# Minibinder substitutions against ribonuclease P protein component 2

A glutamine stands out among the leucines, valine and alanines of one helix in the target, ribonuclease P protein component 2 from Candidatus Bathyarchaeota. Basic side chains border this largely nonpolar patch, and the starting design, a 63-residue minibinder, lays both of its helices against it.

Target sequence: MCGAWDPRCQGRSRLLKRVKRRYIALVIDSGFVFTERELLDAVWAAITRLYGEYGASQTGLAPISFDEANKAAIIRTSLVTLQLVRASIASITRIAGKDAAVHVTAISGTIKSLREKSVKTSQGHQKKA

Starting binder: GDEDEDEDEEERRRERKLERLKKASDPMIEELGRLARRGDEEAVMRFARAFIRYLEEGKKALD

The two are predicted to dock like this:
Amino acid sequence: MCGAWDPRCQGRSRLLKRVKRRYIALVIDSGFVFTERELLDAVWAAITRLYGEYGASQTGLAPISFDEANKAAIIRTSLVTLQLVRASIASITRIAGKDAAVHVTAISGTIKSLREKSVKTSQGHQKKA
Amino acid sequence: GDEDEDEDEEERRRERKLERLKKASDPMIEELGRLARRGDEEAVMRFARAFIRYLEEGKKALD
Repeated sequence: MCGAWDPRCQGRSRLLKRVKRRYIALVIDSGFVFTERELLDAVWAAITRLYGEYGASQTGLAPISFDEANKAAIIRTSLVTLQLVRASIASITRIAGKDAAVHVTAISGTIKSLREKSVKTSQGHQKKA
Repeated sequence: GDEDEDEDEEERRRERKLERLKKASDPMIEELGRLARRGDEEAVMRFARAFIRYLEEGKKALD
């Protein structure tokens, strides 16, 4: 228990300030229909495979939205693990045991900004990062 | 003085450094994806572990 008598515990909490998070827009390239759970399992498995269970636990990975028809999703991760999660996603070659690729199309600190980036990209402008 | 503005400026500075880390990471992440699509699991794992070390060094430079 972190009591008032431990200034390191209090000071460390203040030094950490707040955990910043990032939202990641995903588009999946596959020849089959998959569920949100199957996508999240693949992402989680990729992180665990590359960085271990400890690394995966540090990401704060959370589902935000899933669009089955457009094979698109939004997930959330901590800012400090963003690049780890990006790398893990890039390494995915299968979802539900079938060939697939997961592409990061946008990253933002807010869902609103993320959706605006994704909409502009899909409006016929073929801009690649 | 305006100490709230100093904290906001420090936060913006951190965000700029993190953005630079992201841009530096882009080609490494693309290479990892290329290795994965090639099916070279050993290379994927070696590269991923090297990448985490790179990120840890970059985080210290951000401080």

All structures and binding changes here come from computational prediction, not measurement. Each trial alters the incumbent, the best design so far, and is compared with it. Substitutions are always in the binder, and target residues are marked as such.

Trial 1. L32Y is computed to be strongly unfavorable. In the starting design, L32 on helix 1 rests against target A87. The variant cannot be placed on the target with confidence, so its contacts are unknown, but a long, rigid tyrosine may not fit where leucine does.

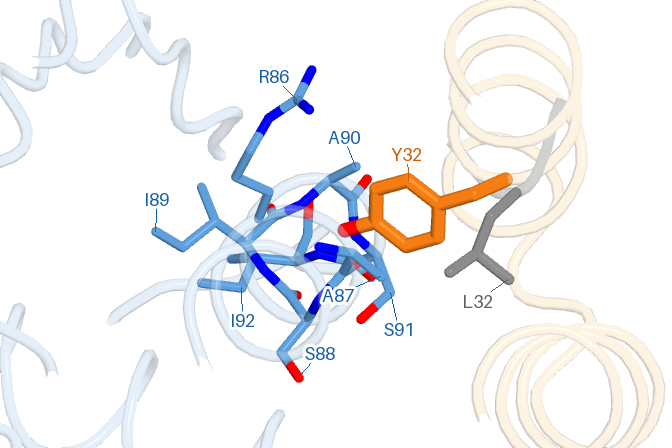
L32Y laid onto the earlier pose near target A87, A90 and S91, with the old side chain gray, the new one orange and target residues blue. Each close-up shows one of several predicted models, with close polar atoms joined by dashes; the description keeps to bonds found in a majority of the models.

Trial 2. With F51I, predicted affinity increases greatly. F51 on helix 2 lies against target Q83 and A87, whereas the smaller isoleucine only grazes A87. The binder shifts: its S25 and D26 gain hydrogen bonds to target Q83, its L18 meets target V80, and its E41 loses a salt bridge to target R49. Removing the ring may let helix 1 settle around the glutamine, whose amide can both donate and accept hydrogen bonds. This variant becomes the incumbent.

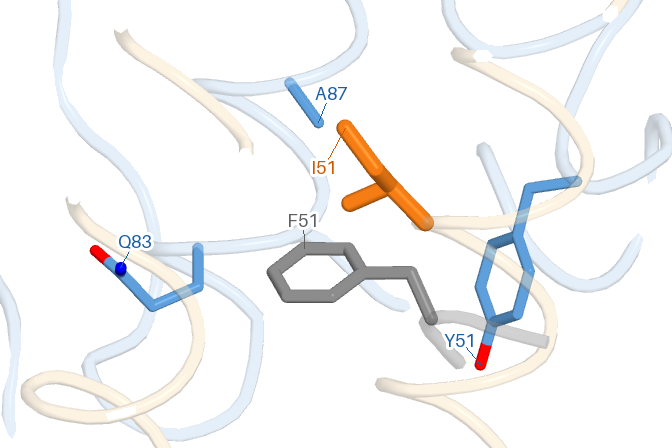
F51I with target Y51, Q83 and A87.

Trial 3. G33A leaves computed binding about level. Glycine and alanine alike only brush target A90 from helix 1, so the added methyl seems to contribute little. Binder E41 gains a hydrogen bond to target T93, while binder K59 loses one to target Y51. The incumbent stays.

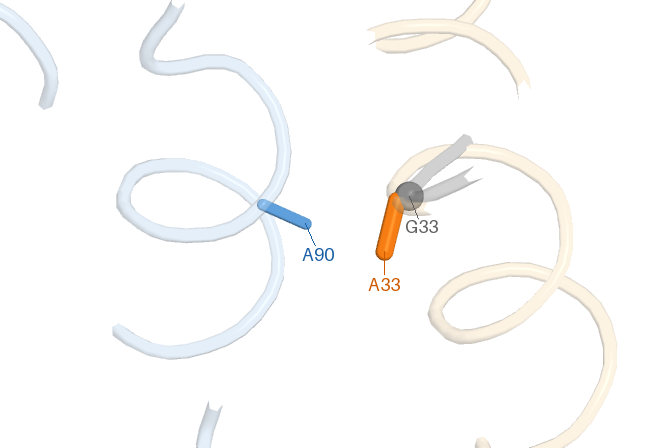
G33A beside target A90.

Trial 4. E11D+E41Y makes no appreciable difference to predicted affinity. On helix 1, D11 turns a glancing contact with target R18 into a salt bridge. On helix 2, Y41 gives up the salt bridge to target R94 and finds no steady partner. The effects may cancel, or both may be small. Neither substitution is kept.

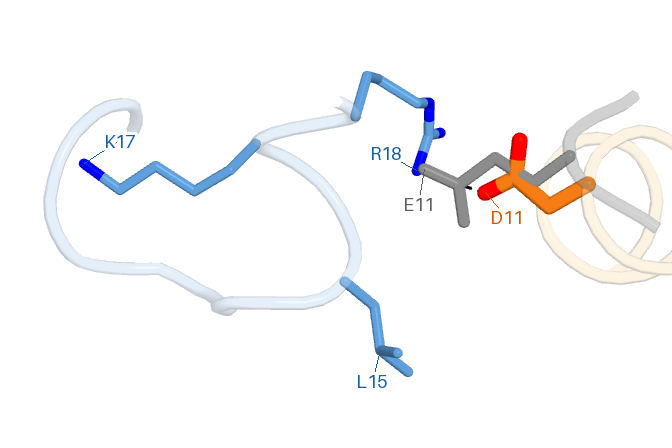
E11D with target L15, K17 and R18.

Trial 5. A36W is predicted to weaken binding severely and is dropped. A36 on helix 1 lightly touches target A90, I92 and T93, and the tryptophan variant has no reliable placement. The likely reading is that the gap beside this alanine is too small for an indole ring.

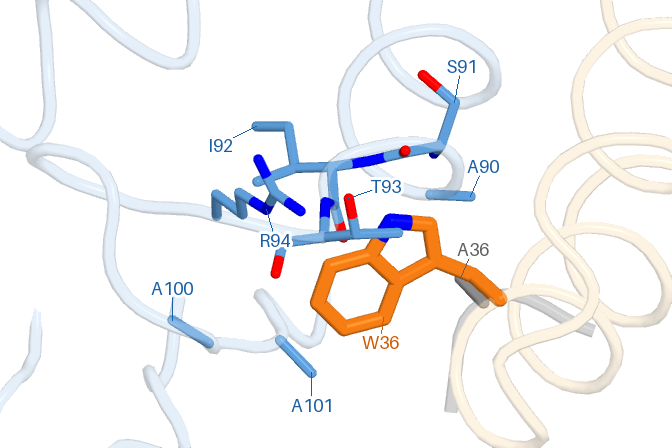
A36W laid onto the earlier pose, near target A90, S91, I92 and T93.

Trial 6. Computed binding holds steady with I52V. Valine, one carbon shorter, preserves the nonpolar contact from helix 2 to target L84, and binder E41 picks up a hydrogen bond to target T93. The incumbent retains I52.

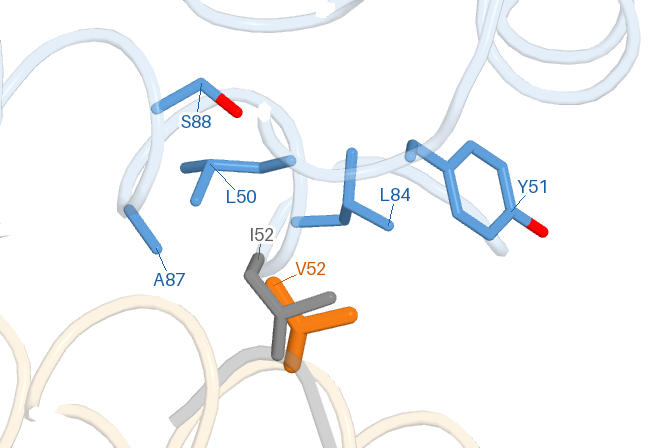
I52V with target L50, Y51, L84 and A87.

Trial 7. K22N+G33A is computed to be favorable. K22 on helix 1 touches target Q83 but holds its positive charge near target R86. Neutral N22 keeps the contact and adds a backbone-mediated hydrogen bond with that glutamine, while A33 still only skims target A90. Binder E15 now meets target L79, binder E19 forms a salt bridge with target R22, and binder K59 moves its hydrogen bond from target Y51 to the backbone of target V80. Binder R37 and L55 lose touch with target H103 and L84, respectively. Since G33A alone is neutral in trial 3, the gain probably depends on K22N, perhaps through relief of charge repulsion. Both substitutions join F51I in the incumbent.

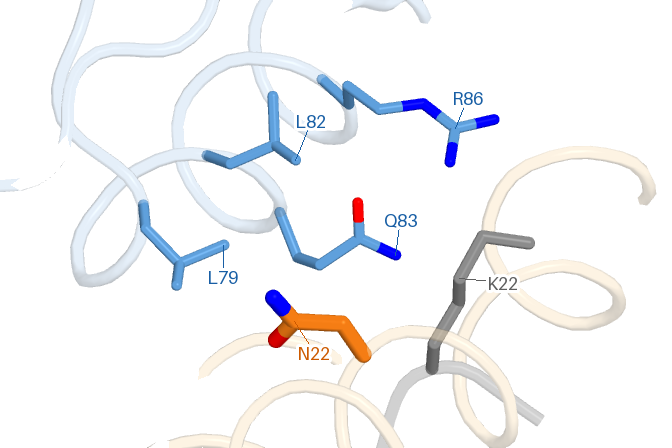
K22N with target L79, L82, Q83 and R86.

Trial 8. I51F+L55M leaves predicted affinity essentially unchanged. The restored ring reaches target Q83, L84 and A87, and M55 on helix 2 touches target Q83 as leucine does. Binder A33, A36 and E41 gain contacts while L32, V44 and I52 lose some, which suggests an even trade. The pair is not adopted.

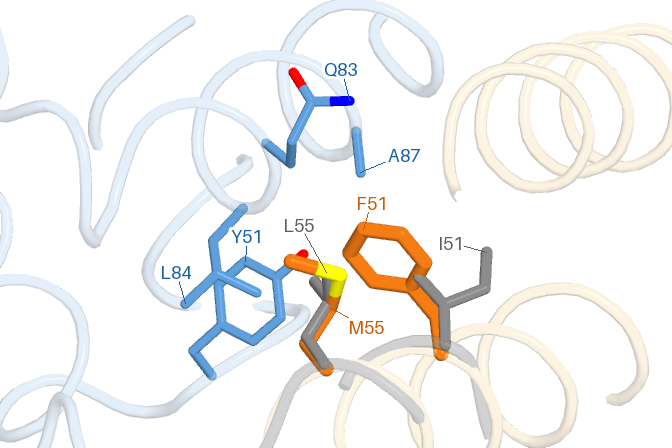
I51F+L55M with target Y51, Q83, L84 and A87, the old binder laid onto the new pose.

Trial 9. Computed binding goes down sharply with E7P+D26E, and the incumbent stands. Position 7 has no lasting target contact in either form, but proline can disrupt helix 1. The longer E26 keeps the salt bridge to target R86 yet loses the hydrogen bond to target Q83. Binder E15 also leaves target L79, and the bridge from binder E19 to target R22 breaks. Either substitution could be responsible.

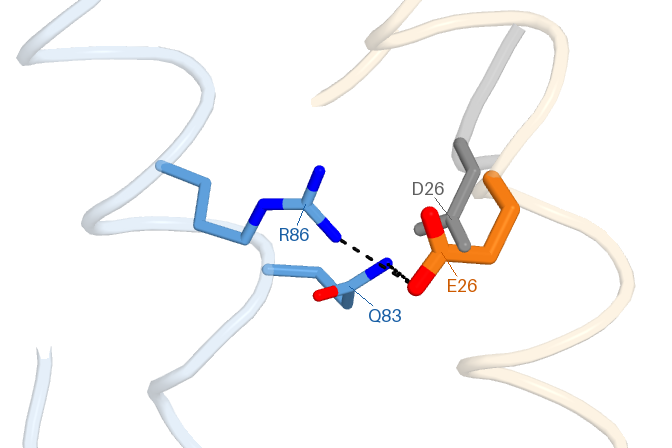
D26E with target Q83 and R86.

Trial 10. E19Y+L55M is predicted to weaken binding and is set aside. E19 on helix 1 pairs with target R22 and leans on target L79, and tyrosine does neither. M55 still meets target Q83, though binder I52 parts from target L84. The lost charge pair is a plausible cause, but E19Y is not tested alone.

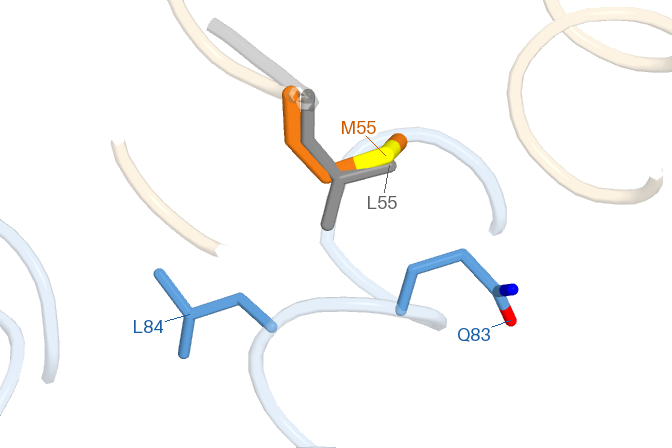
L55M with target Q83 and L84.

Trial 11. Predicted affinity decreases with G1I+D26S, so neither is kept. The binder's first residue has no steady target partner before or after. S26 hydrogen-bonds to target Q83 and R86 but lacks the charge for aspartate's salt bridge. Binder E15 and E19 lose the same interactions as in trial 9, while binder L55 regains target L84. Both trials are consistent with a preference for aspartate at 26, though neither isolates it.

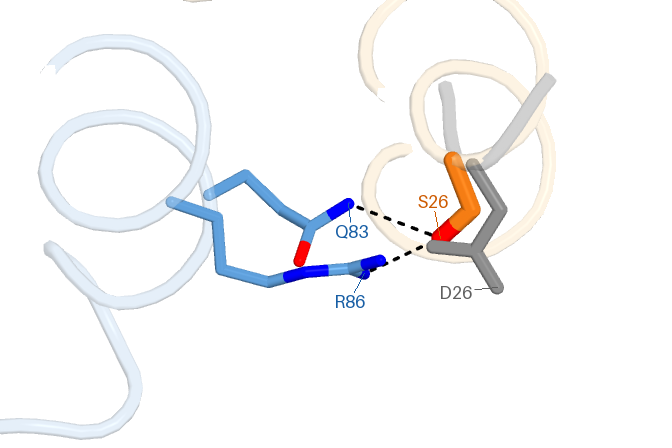
D26S with target Q83 and R86.

Trial 12. I51F alone is computed to be roughly neutral, and I51 stays. Phenylalanine replaces a faint touch on target A87 with fuller contact to target Q83 and A87. Binder A33 and A36 take over from L32 and V44 against target A90 and S91, and binder I52 leaves target L84. Isoleucine's large advantage in trial 2 thus seems to depend on context, fading once N22 and A33 are present.

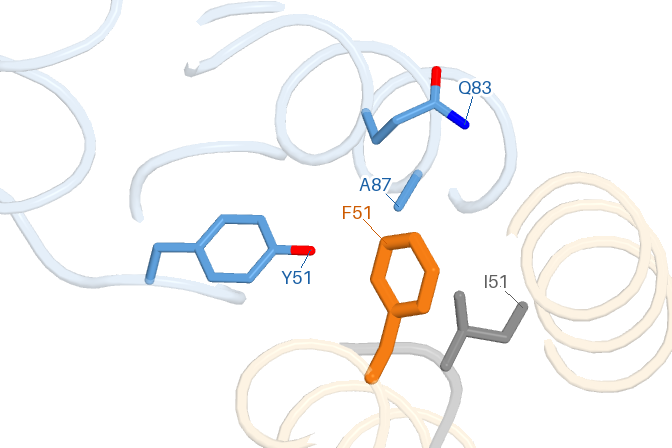
I51F with target Y51, Q83 and A87.

Trial 13. I52V, applied to the present incumbent, is computed to be unfavorable and is discarded. Both side chains lie against target L84, so the contacts do not explain the result. A substitution that is harmless in trial 6 carries a cost in this background.

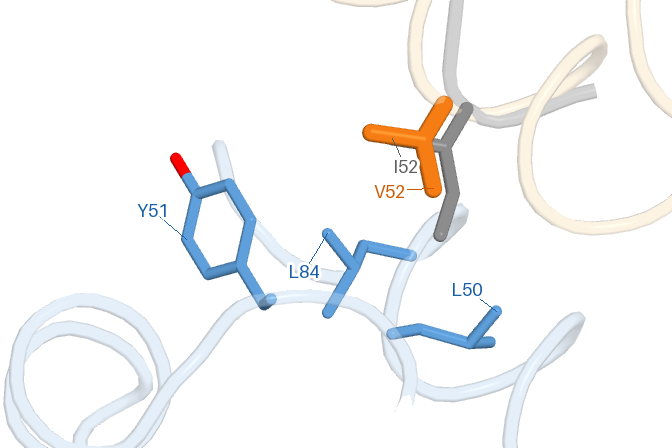
I52V with target L50, Y51 and L84.

Trial 14. With E11D+K60A, computed binding hardly moves. D11 keeps glutamate's contact with target L16 and also reaches target K17, hydrogen-bonding to its backbone. Binder position 60 has no stable partner as lysine or alanine. The extra contacts bring no evident net benefit, and the incumbent is unchanged.

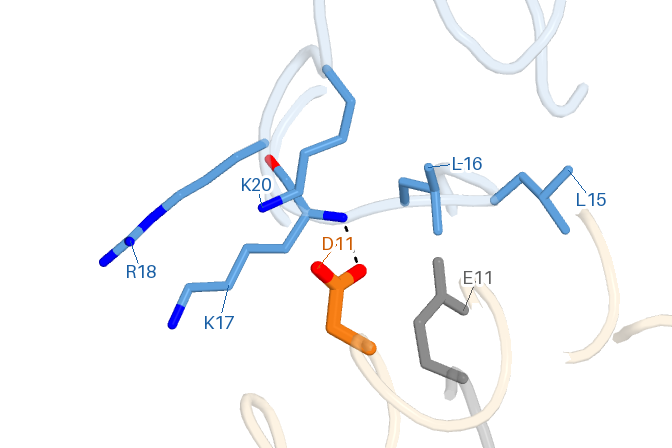
E11D with target L16, K17, R18 and K20.

Trial 15. A48M is predicted to weaken binding and is not retained. A48 on helix 2 sits against target L50. Methionine keeps that contact and extends to target S91, which binder V44 no longer touches. The longer side chain may be crowding out a neighbor instead of filling empty space.

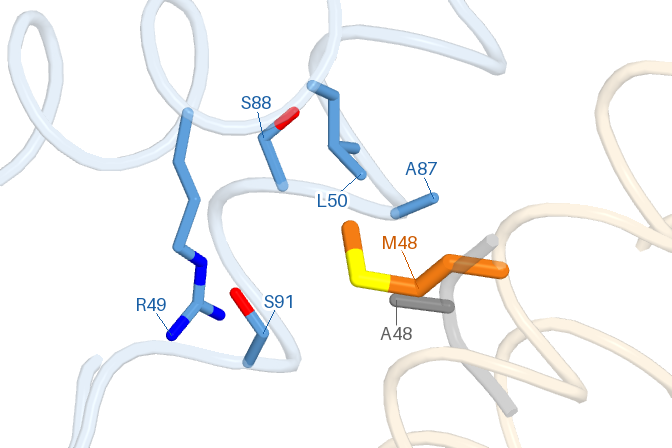
A48M with target R49, L50, A87 and S91.

Trial 16. Predicted affinity decreases steeply for D4E+L32Y, and the pair is dropped. Neither acid at position 4 engages the target steadily. L32 touches target A87 and A90, while Y32 touches target L50 and A87 in a shifted pose. Binder E15, V44 and M45 come away from target L79, S91 and R49, respectively, although binder E11 gains a salt bridge to target K20. Together with trial 1, this points to tyrosine's bulk as the likely problem.

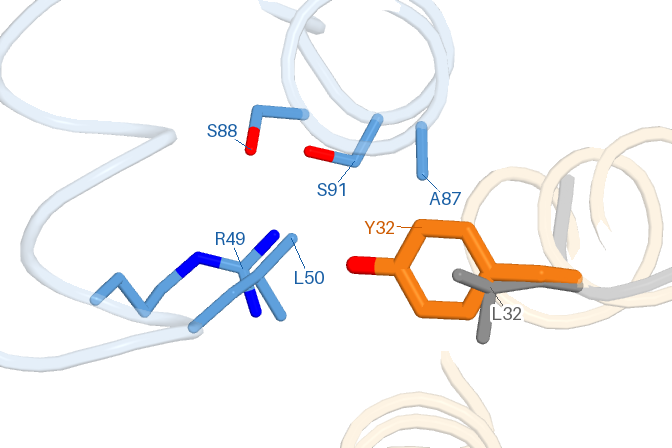
L32Y with target R49, L50, A87 and S91, the old binder laid onto the new pose.

Trial 17. N22F+K59E is computed to be highly unfavorable, leaving the incumbent in place. F22 keeps asparagine's interactions with target Q83 and adds contact with target L79 and L82. E59 on helix 2 touches target V80 but cannot donate lysine's hydrogen bond to its backbone. Binder E15 loses target L79, and binder E19 loses its bridge to target R22. Despite some new contacts from helix 2, the ring may displace helix 1, the charge reversal may be costly, or both.

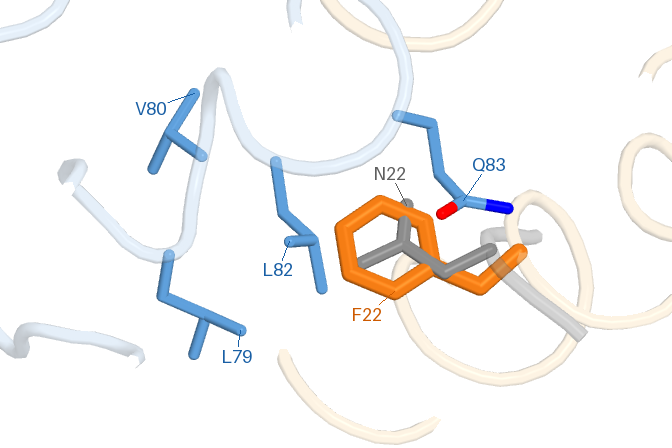
N22F with target L79, V80, L82 and Q83.

Trial 18. Computed binding goes down with E11Y, which is not kept. Tyrosine lies against target R18 in place of glutamate's contact with target L16, and binder E41 gains contact with target T93. Since both E11D variants are neutral, negative charge may be what suits this lysine- and arginine-rich stretch of the target.

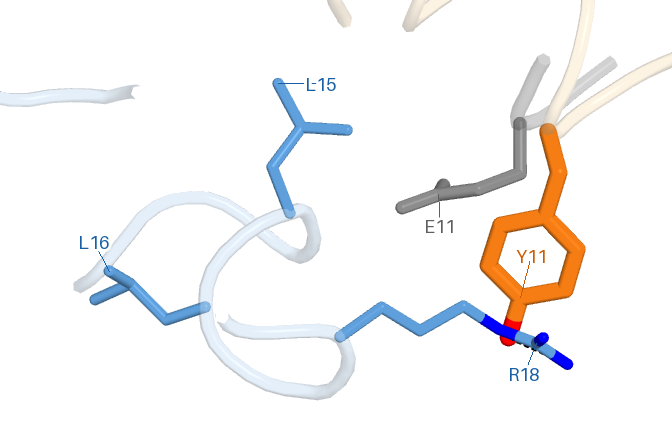
E11Y with target L15, L16 and R18.

Trial 19. For I29M+E41K, predicted affinity decreases, and the incumbent remains. M29 on helix 1 covers target Q83, R86 and A87 just as isoleucine does. K41 still touches target T93 but loses the hydrogen bond to it, and puts a positive charge beside target R94 where glutamate forms a salt bridge. Repulsion is a reasonable explanation, although a cost from methionine cannot be excluded.

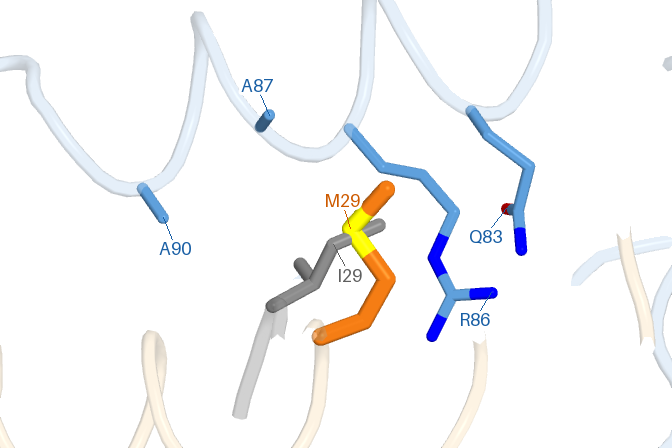
I29M with target Q83, R86, A87 and A90.

The best design overall is K22N+G33A+F51I. Its interface is confidently modelled, and its predicted binding is far stronger than that of the starting binder.

Final binder: GDEDEDEDEEERRRERKLERLNKASDPMIEELARLARRGDEEAVMRFARAIIRYLEEGKKALD

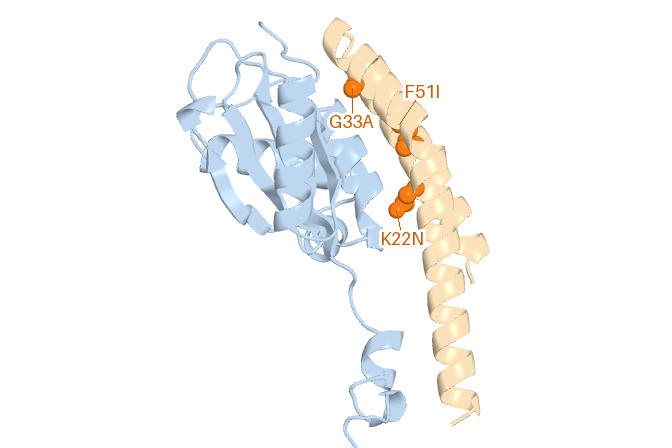
The final complex, with the target pale blue, the binder pale orange and the side chains from K22N+G33A+F51I as orange spheres.

The predictions favor a binder that surrounds target Q83 with compact polar residues. Binder N22, S25 and D26 all form hydrogen bonds with it, and D26 also pairs with target R86. Beside them, binder L18, I29, L32, V44, M45, A48, I52 and L55 make an aliphatic face over the target's L79–S91 helix and neighboring L50. Binder position 51 accepts isoleucine or phenylalanine once N22 and A33 are in place.

At the edges, the favored design has acids at binder 15, 19 and 41 facing target K20, R22 and R94, another acid at 11, and a lysine at 59 donating to the target backbone. The predictions argue against tyrosine at binder 11 or 32, large side chains at 36 or 48, and shortening I52. More tentatively, because the evidence comes from paired substitutions, they also disfavor positive charge at 22 or 41 and the replacement of E19 or D26.